# Mutating a minibinder against a bacterial arsenate reductase

The target is a glutaredoxin-type arsenate reductase from a Flavobacteriaceae bacterium. The site centres on an exposed β-strand edge, beside a hydrophobic patch bordered by a helix and polar loops.

Target sequence: MLIYHNPRCRKSREALDYLNQLNIDLSIILYLSNPLNKKNIIDLLSKLKIKAIDLVRKNELLWKSDYSKKILNEDEVISIIIDNPKLIERPVIEYKETAVIARPIEKLYDFLKNIKP

Starting 67-residue minibinder: SPEEERERILRELLRRAEREPERRPDGTLVFRFRKGGNRIRVIFNEDPAGIISREMREFLYSFFFLQ

Modelled complex:
Amino acid sequence: MLIYHNPRCRKSREALDYLNQLNIDLSIILYLSNPLNKKNIIDLLSKLKIKAIDLVRKNELLWKSDYSKKILNEDEVISIIIDNPKLIERPVIEYKETAVIARPIEKLYDFLKNIKP
Amino acid sequence: SPEEERERILRELLRRAEREPERRPDGTLVFRFRKGGNRIRVIFNEDPAGIISREMREFLYSFFFLQ
């Protein structure tokens, strides 16, 4: 199981703490200093079943100042995310071909119910 | 100093790791730990000087020291 983690984010820490209490193999990606490439973002969006705009933290000052008033296609939003990883909504939990944004934490609970026998 | 803090953080990560970090071809490092019976991998980019990012420092403090 994989978590895209921001250690400064309380909800990211809450999800990590919960996952760490389970007896599972866990990969932690510190995505702010380990930038995701285009393939990584496309794969993640497919697993989340969302558009790139739905992965963006729209309350970020950078987004509001530079991008919120623009008409952007999918590839343009992906490029912005690659260049500005702090815009990625977090935490993201990934397991096999599925993923969830654990906001609120109950989404993580539901996600874990659906993937365990 | 920043250099001293970075060295302390790197030493602490290496001390807690099960083995030497794995180097991936894309320049990322994979540290392996055990915590509470879990196998945990932490993945981050190595800068050219091997300097630990602020993000990794914050991770170390929150994951190993904050409860």

All structures and binding outcomes described here are computed, and none comes from an experiment.

Initially, the binder's third strand pairs with the target's edge, Arg41 and Ile43 making backbone hydrogen bonds to target Leu26, Ile28 and Leu30. The binder's second helix lies alongside, presenting Glu55, Glu58, Phe59 and Phe63. Each step mutates the parent sequence, meaning the best design so far, and is compared with it.

## 1. N38W/R41M/S62E

N38W/R41M/S62E ranks lower than the starting design and is dropped. Binder Asn38 originally hydrogen-bonds to the target backbone at Asn20, Leu22 and Ile24, Arg41 bonds to target Ser27, and Ser62 only grazes the surface. The mutant cannot be placed reliably, so its contacts are unknown. A bulky tryptophan may poorly replace a small amide among backbone groups, but any of the three mutations could be responsible.

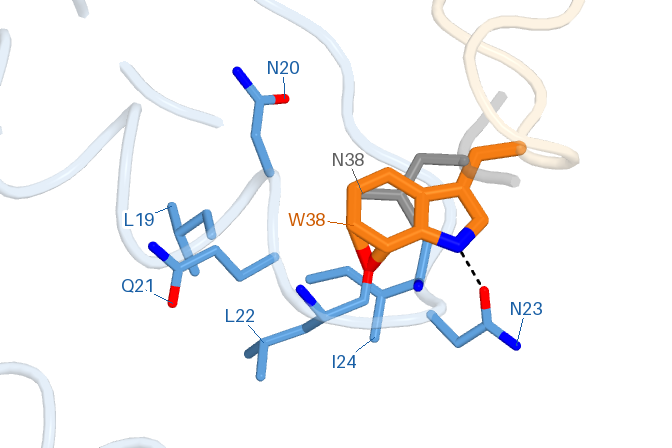
N38W beside target residues Leu19 to Ile24, with the old side chain gray, the new one orange and the target blue. Here and below, any dashes link polar atoms that lie close in one sampled model; the description keeps to bonds found in a majority of the models.

## 2. E46Q/S62A

With E46Q/S62A, the binder is predicted to bind more tightly, and both mutations enter the parent sequence. Neither Gln46, in a loop, nor Ala62, in the second helix, holds a lasting contact. Elsewhere, binder Phe59 gains target Leu16, while Asn38 and Glu55 lose some contacts. Alanine may stabilize the helix, although the contacts offer no clear explanation.

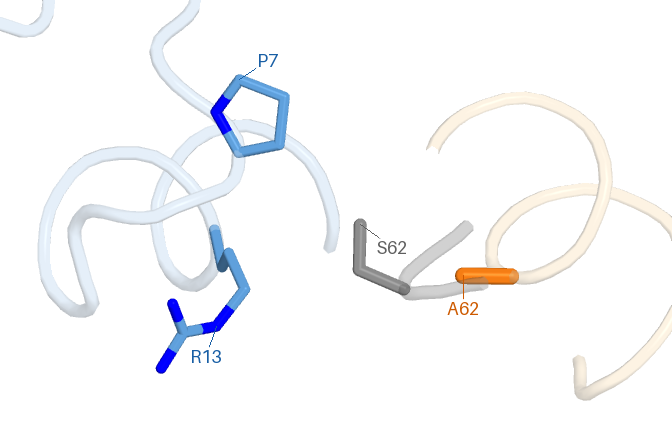
S62A with target Pro7 and Arg13.

## 3. R39H/F59G

R39H/F59G weakens predicted binding, leaving the parent unchanged. Binder Arg39 had formed a salt bridge with target Asp25, and Phe59 had rested against target His5, Pro7, Leu16, Ile28 and Leu30. No dependable model of the new complex emerges. Glycine removes the entire side chain from the middle of that patch, a plausible cost, though histidine may also forfeit the salt bridge.

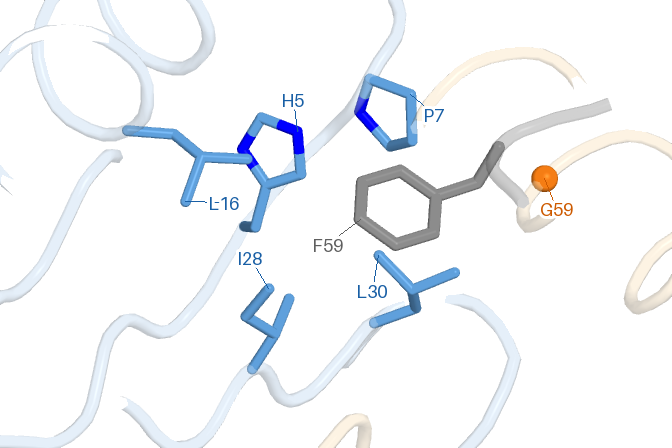
F59G laid onto the parent's pose, among target His5, Pro7, Leu16, Ile28 and Leu30.

## 4. E55Q/E58F/F59L

The helix variant E55Q/E58F/F59L ranks far lower and is discarded. In the parent, Glu55 hydrogen-bonds to target Ser33, Glu58 has no consistent partner, and Phe59 covers the hydrophobic patch. How the mutant docks is uncertain. Leucine lacks phenylalanine's broad, flat face, and two negative charges disappear near target Arg8; either change could matter.

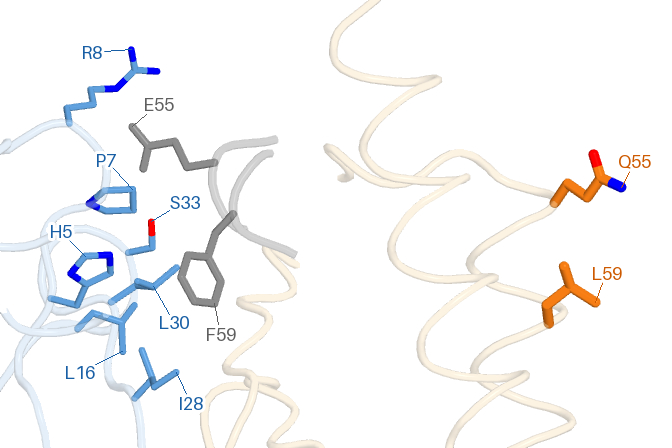
F59L and E55Q overlaid on the parent's pose, with target residues including Pro7, Arg8, Leu30 and Ser33.

## 5. E55D/E58Q/F63M

E55D/E58Q/F63M is predicted to bind more weakly and is not kept. Binder Asp55 trades the hydrogen bond to target Ser33 for a salt bridge with Arg8, which Gln58 only brushes. Where Phe63 lay against target Leu16, Asn20 and Ile28, methionine scarcely reaches the first two, and binder Phe59 loses Leu16 as well. The new ion pair apparently fails to offset the thinner packing.

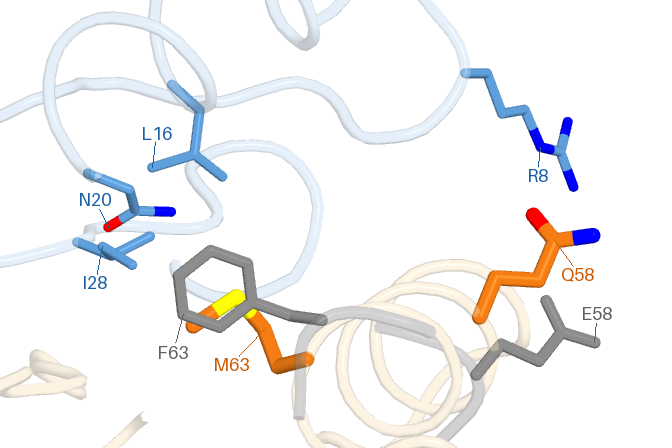
F63M and E58Q with target Arg8, Leu16, Asn20 and Ile28.

## 6. I43L/S53A/E55N

Predicted binding is much weaker for I43L/S53A/E55N, so the parent stands. Its Ile43 pairs with the backbone of target Ile28 and leans on Ile29, while Ser53 skims target Ser33 and Glu55 bonds to it. The variant has no trustworthy placement. Isoleucine's β-branching favors strands, so leucine may loosen the pairing, but this cannot be separated from the helix mutations.

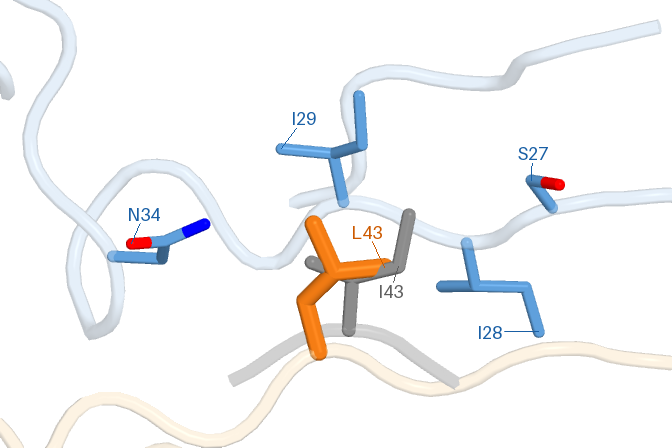
I43L with target Ser27, Ile28, Ile29 and Asn34.

## 7. R41M/F59M

The pair R41M/F59M ranks far below the parent and is rejected. It alters both the strand, where Arg41 lies against target Ser27, and the helix, where Phe59 meets the hydrophobic patch. The resulting contacts cannot be assigned with confidence. Flexible methionine supplies neither arginine's charge nor phenylalanine's rigid ring, and either absence may contribute.

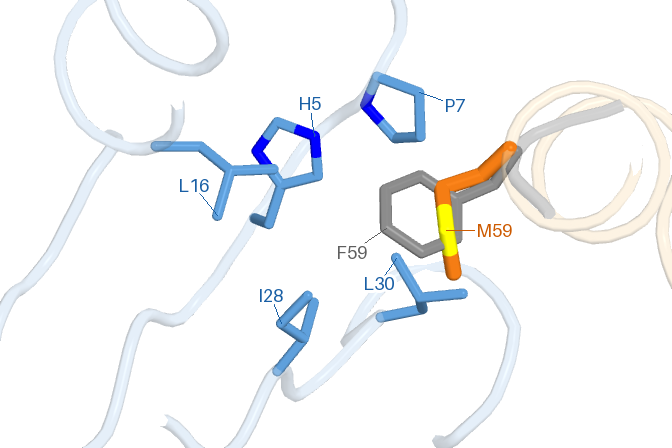
F59M with target His5, Pro7, Leu16, Ile28 and Leu30.

## 8. F31Y/G36D/N45T

F31Y/G36D/N45T ranks higher and becomes the parent sequence. Binder Asp36 hydrogen-bonds to target Asn20, where glycine had no stable contact. Thr45 retains asparagine's packing against target Asn34 and adds a backbone hydrogen bond to it. Position 31, on the second strand, stays out of the interface. The two loop mutations may help secure opposite ends of the pairing strand.

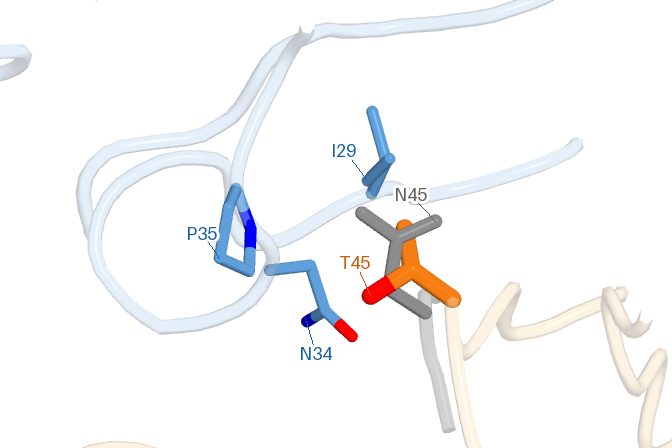
N45T with target Ile29, Asn34 and Pro35, the old binder laid onto the new pose.

## 9. R39Y

R39Y alone tightens predicted binding and is carried forward. Binder Arg39 had a salt bridge with target Asp25 and a backbone bond to Leu26, whereas tyrosine has no persistent contact. However, binder Arg41 now takes over Asp25, and Asn38 exchanges a bond to target Asn20 for one to Asn23. The benefit seems indirect, perhaps because Arg41 is the better-placed partner for the aspartate.

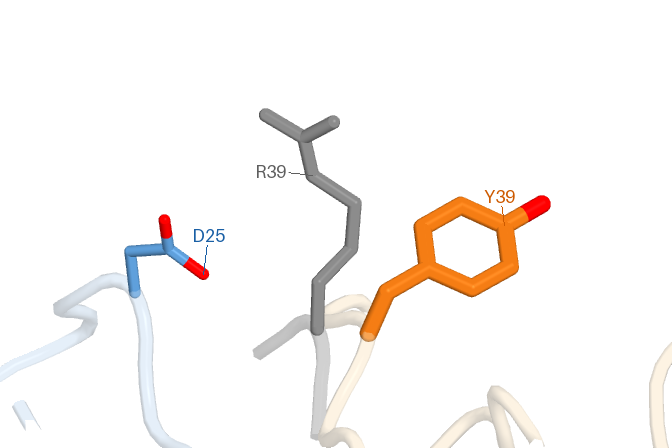
R39Y with target Asp25.

## 10. P21V/E58I/L66R

P21V/E58I/L66R ranks above the parent and replaces it. Binder Glu58, by now salt-bridged to target Arg8, gives way to an isoleucine that nestles against Pro7 and Arg8. The proline ring and arginine's aliphatic stem plausibly suit a nonpolar neighbor. Binder Arg66, unlike the leucine before it, reaches target Arg13, despite their like charges. Loop position 21 remains out of contact, and no single mutation can be credited.

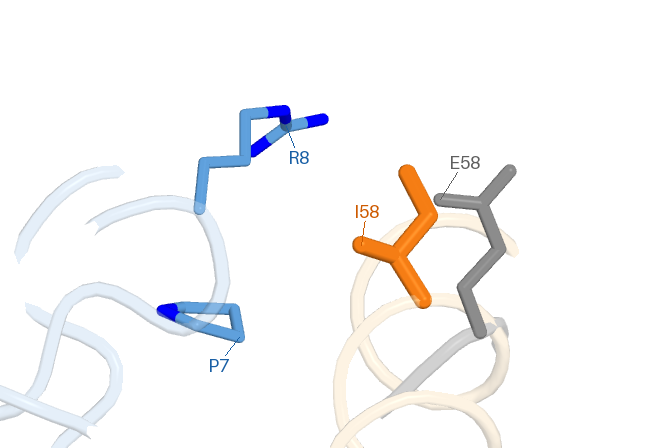
E58I with target Pro7 and Arg8.

## 11. R41E/F63L

R41E/F63L is predicted to bind far more weakly and is set aside. The parent's Arg41 engages target Asp25 and Ser27, and Phe63 covers target Leu16 and Asn20. The mutant's binding geometry is unresolved. Glutamate would probably be repelled by Asp25, while leucine may cover less of the target helix than the ring does.

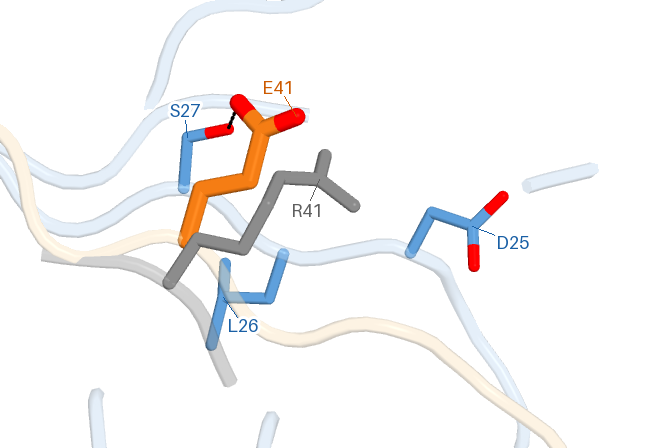
R41E with target Asp25, Leu26 and Ser27.

## 12. N38R/Q46G/E55Y

A much lower rank follows N38R/Q46G/E55Y, and the parent is retained. Binder Arg38 loses asparagine's hydrogen bond to the backbone of target Asn20, and position 46 stays marginal. Tyr55 lies against target Pro7, Arg8 and Leu32, replacing glutamate's salt bridge to Arg8 and contact with Ser33. Binder Arg41 and Ile43 also lose backbone bonds, suggesting that the mutations together disturb the strand's seating.

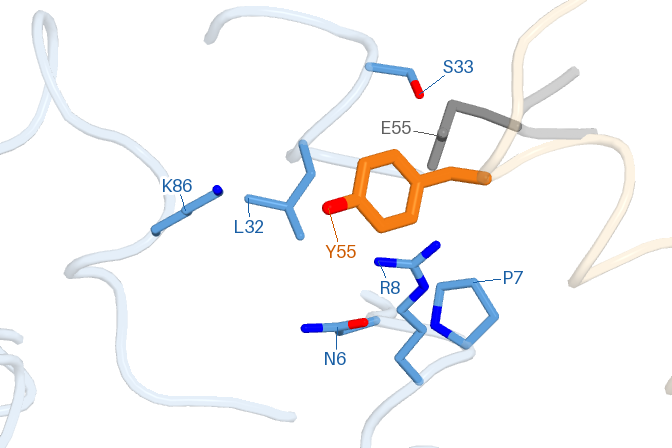
E55Y with target residues including Pro7, Arg8, Leu32 and Ser33.

## 13. G50E

The single mutation G50E ranks lower, so glycine stays. Neither residue makes regular contact with the target from this position in the second helix, yet binder Ile43 loses its backbone bond to target Asn34. Glycine may allow a local conformation that glutamate disfavors; direct contacts do not explain the result.

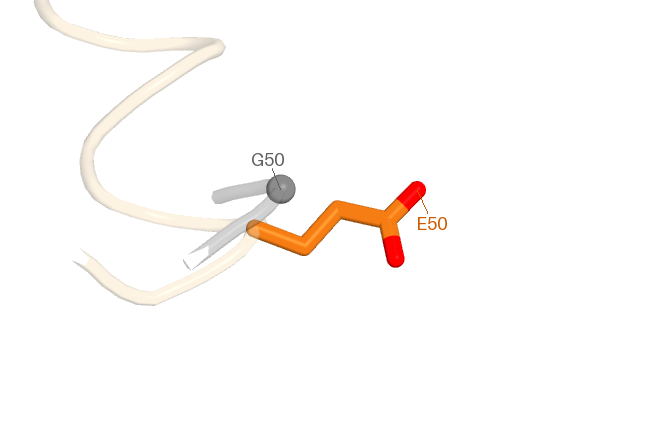
G50E, with no target residue near enough to draw.

## 14. A17L/T45N

A17L/T45N leaves the ranking essentially unchanged and is not adopted. Position 17, in the binder's first helix, is outside the interface, and Asn45 makes the same kinds of hydrogen bond to target Asn34 as threonine. Either small polar residue seems acceptable, which cautions against crediting threonine alone for step 8.

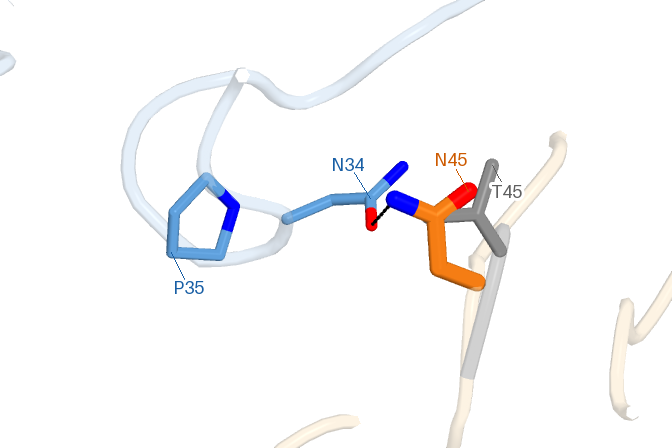
T45N with target Asn34 and Pro35.

## 15. N38V/F44V

For N38V/F44V, predicted binding falls sharply, and neither mutation is kept. Binder Val38 has no amide to bond with the backbone of target Asn20 and only skims Asn23. At the strand's other end, Val44 hardly reaches target Asn34, against which phenylalanine had packed. Although valine favors strands, it appears too short or too nonpolar to sustain these contacts.

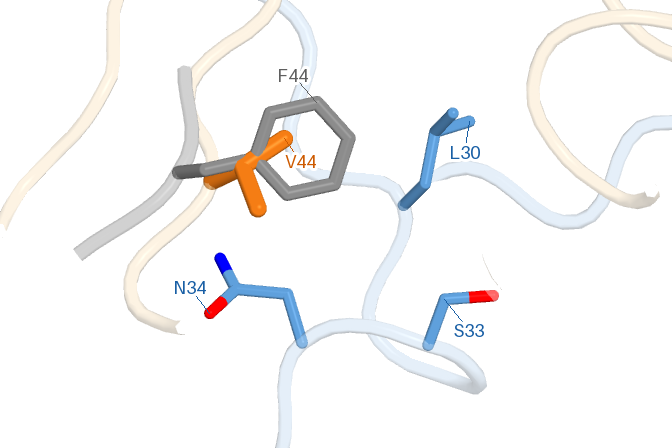
F44V with target Leu30, Ser33 and Asn34.

## 16. Y39P/P48D

Y39P/P48D is predicted to bind more tightly and becomes the parent sequence. Binder Pro39, like tyrosine, only grazes target Ile24 and Leu26, and loop position 48 has no firm contact before or after. Elsewhere, binder Lys35 and Asn38 gain hydrogen bonds to target Asn20, and Gln46 to the backbone of target Ser33, while Thr45 loses one to target Asn34. Proline may preorganize the start of the strand, though Asp48 could also contribute.

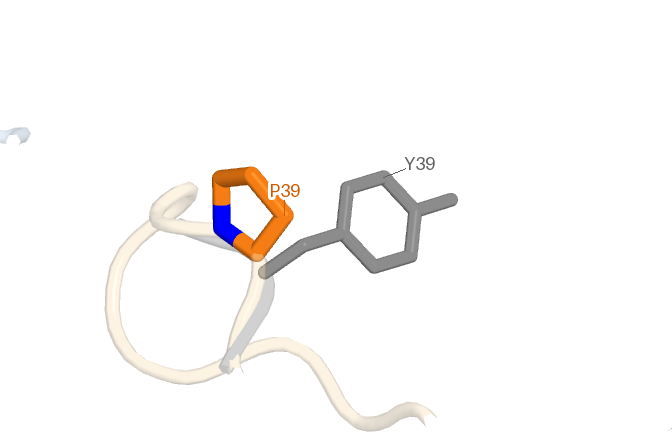
Y39P, with no target residue close enough to be shown.

## 17. D36E/R41E/F59I

D36E/R41E/F59I ranks far lower, and the parent remains. Binder Glu41 preserves the strand pairing and the bond to target Ser27 but loses the salt bridge with Asp25. Ile59 keeps most of phenylalanine's partners but misses target Leu16. Glu36 bonds to target Asn23, where aspartate only brushed Asn20. Charge reversal and reduced hydrophobic coverage probably outweigh that addition.

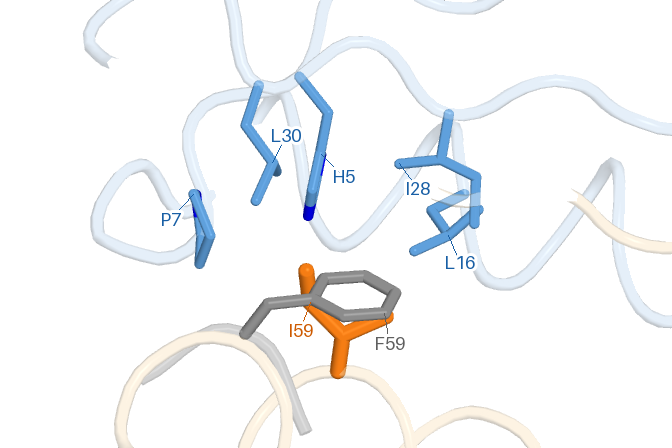
F59I with target His5, Pro7, Leu16, Ile28 and Leu30.

## The resulting design and the target's preferences

The best design comes from step 16 and ranks far higher than the start, with a confidently predicted interface. It carries P21V/F31Y/G36D/R39P/N45T/E46Q/P48D/E58I/S62A/L66R.

Final sequence: SPEEERERILRELLRRAEREVERRPDGTLVYRFRKDGNPIRVIFTQDDAGIISREMRIFLYAFFFRQ

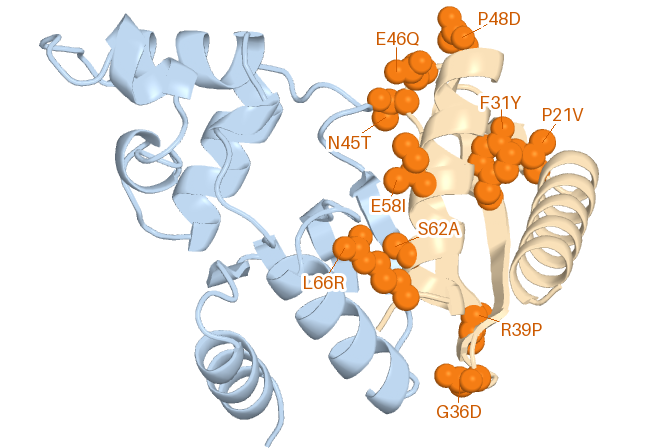
The final complex, with the target pale blue, the binder pale orange and side chains that differ from the start as orange spheres.

The predictions favor a binder strand that pairs with the target's edge through positions 41 and 43, with hydrophobic Ile40 and Val42 over target Leu26, Ile28 and Leu30. Position 41 is best served by arginine, facing target Asp25. At one end, the small amide of binder Asn38 bonds to target Asn20 and Ile24. At the other, binder Phe44 and a small polar residue at 45 meet target Asn34. Position 39 needs no salt bridge.

On the binder's helix, the predictions favor phenylalanine at 59 over the hydrophobic patch and at 63 against target Leu16 and Asn20. They also favor nonpolar isoleucine at 58 beside target Pro7 and Arg8, and glutamate at 55 within reach of target Ser33.

The models argue against replacing either helix phenylalanine with a nonaromatic residue, removing or reversing the charge at 41, and substituting Asn38 or Glu55. These warnings are inferences from combined mutations. Only glutamate in place of Gly50 is shown to lower the ranking by itself, so even positions without target contacts deserve care.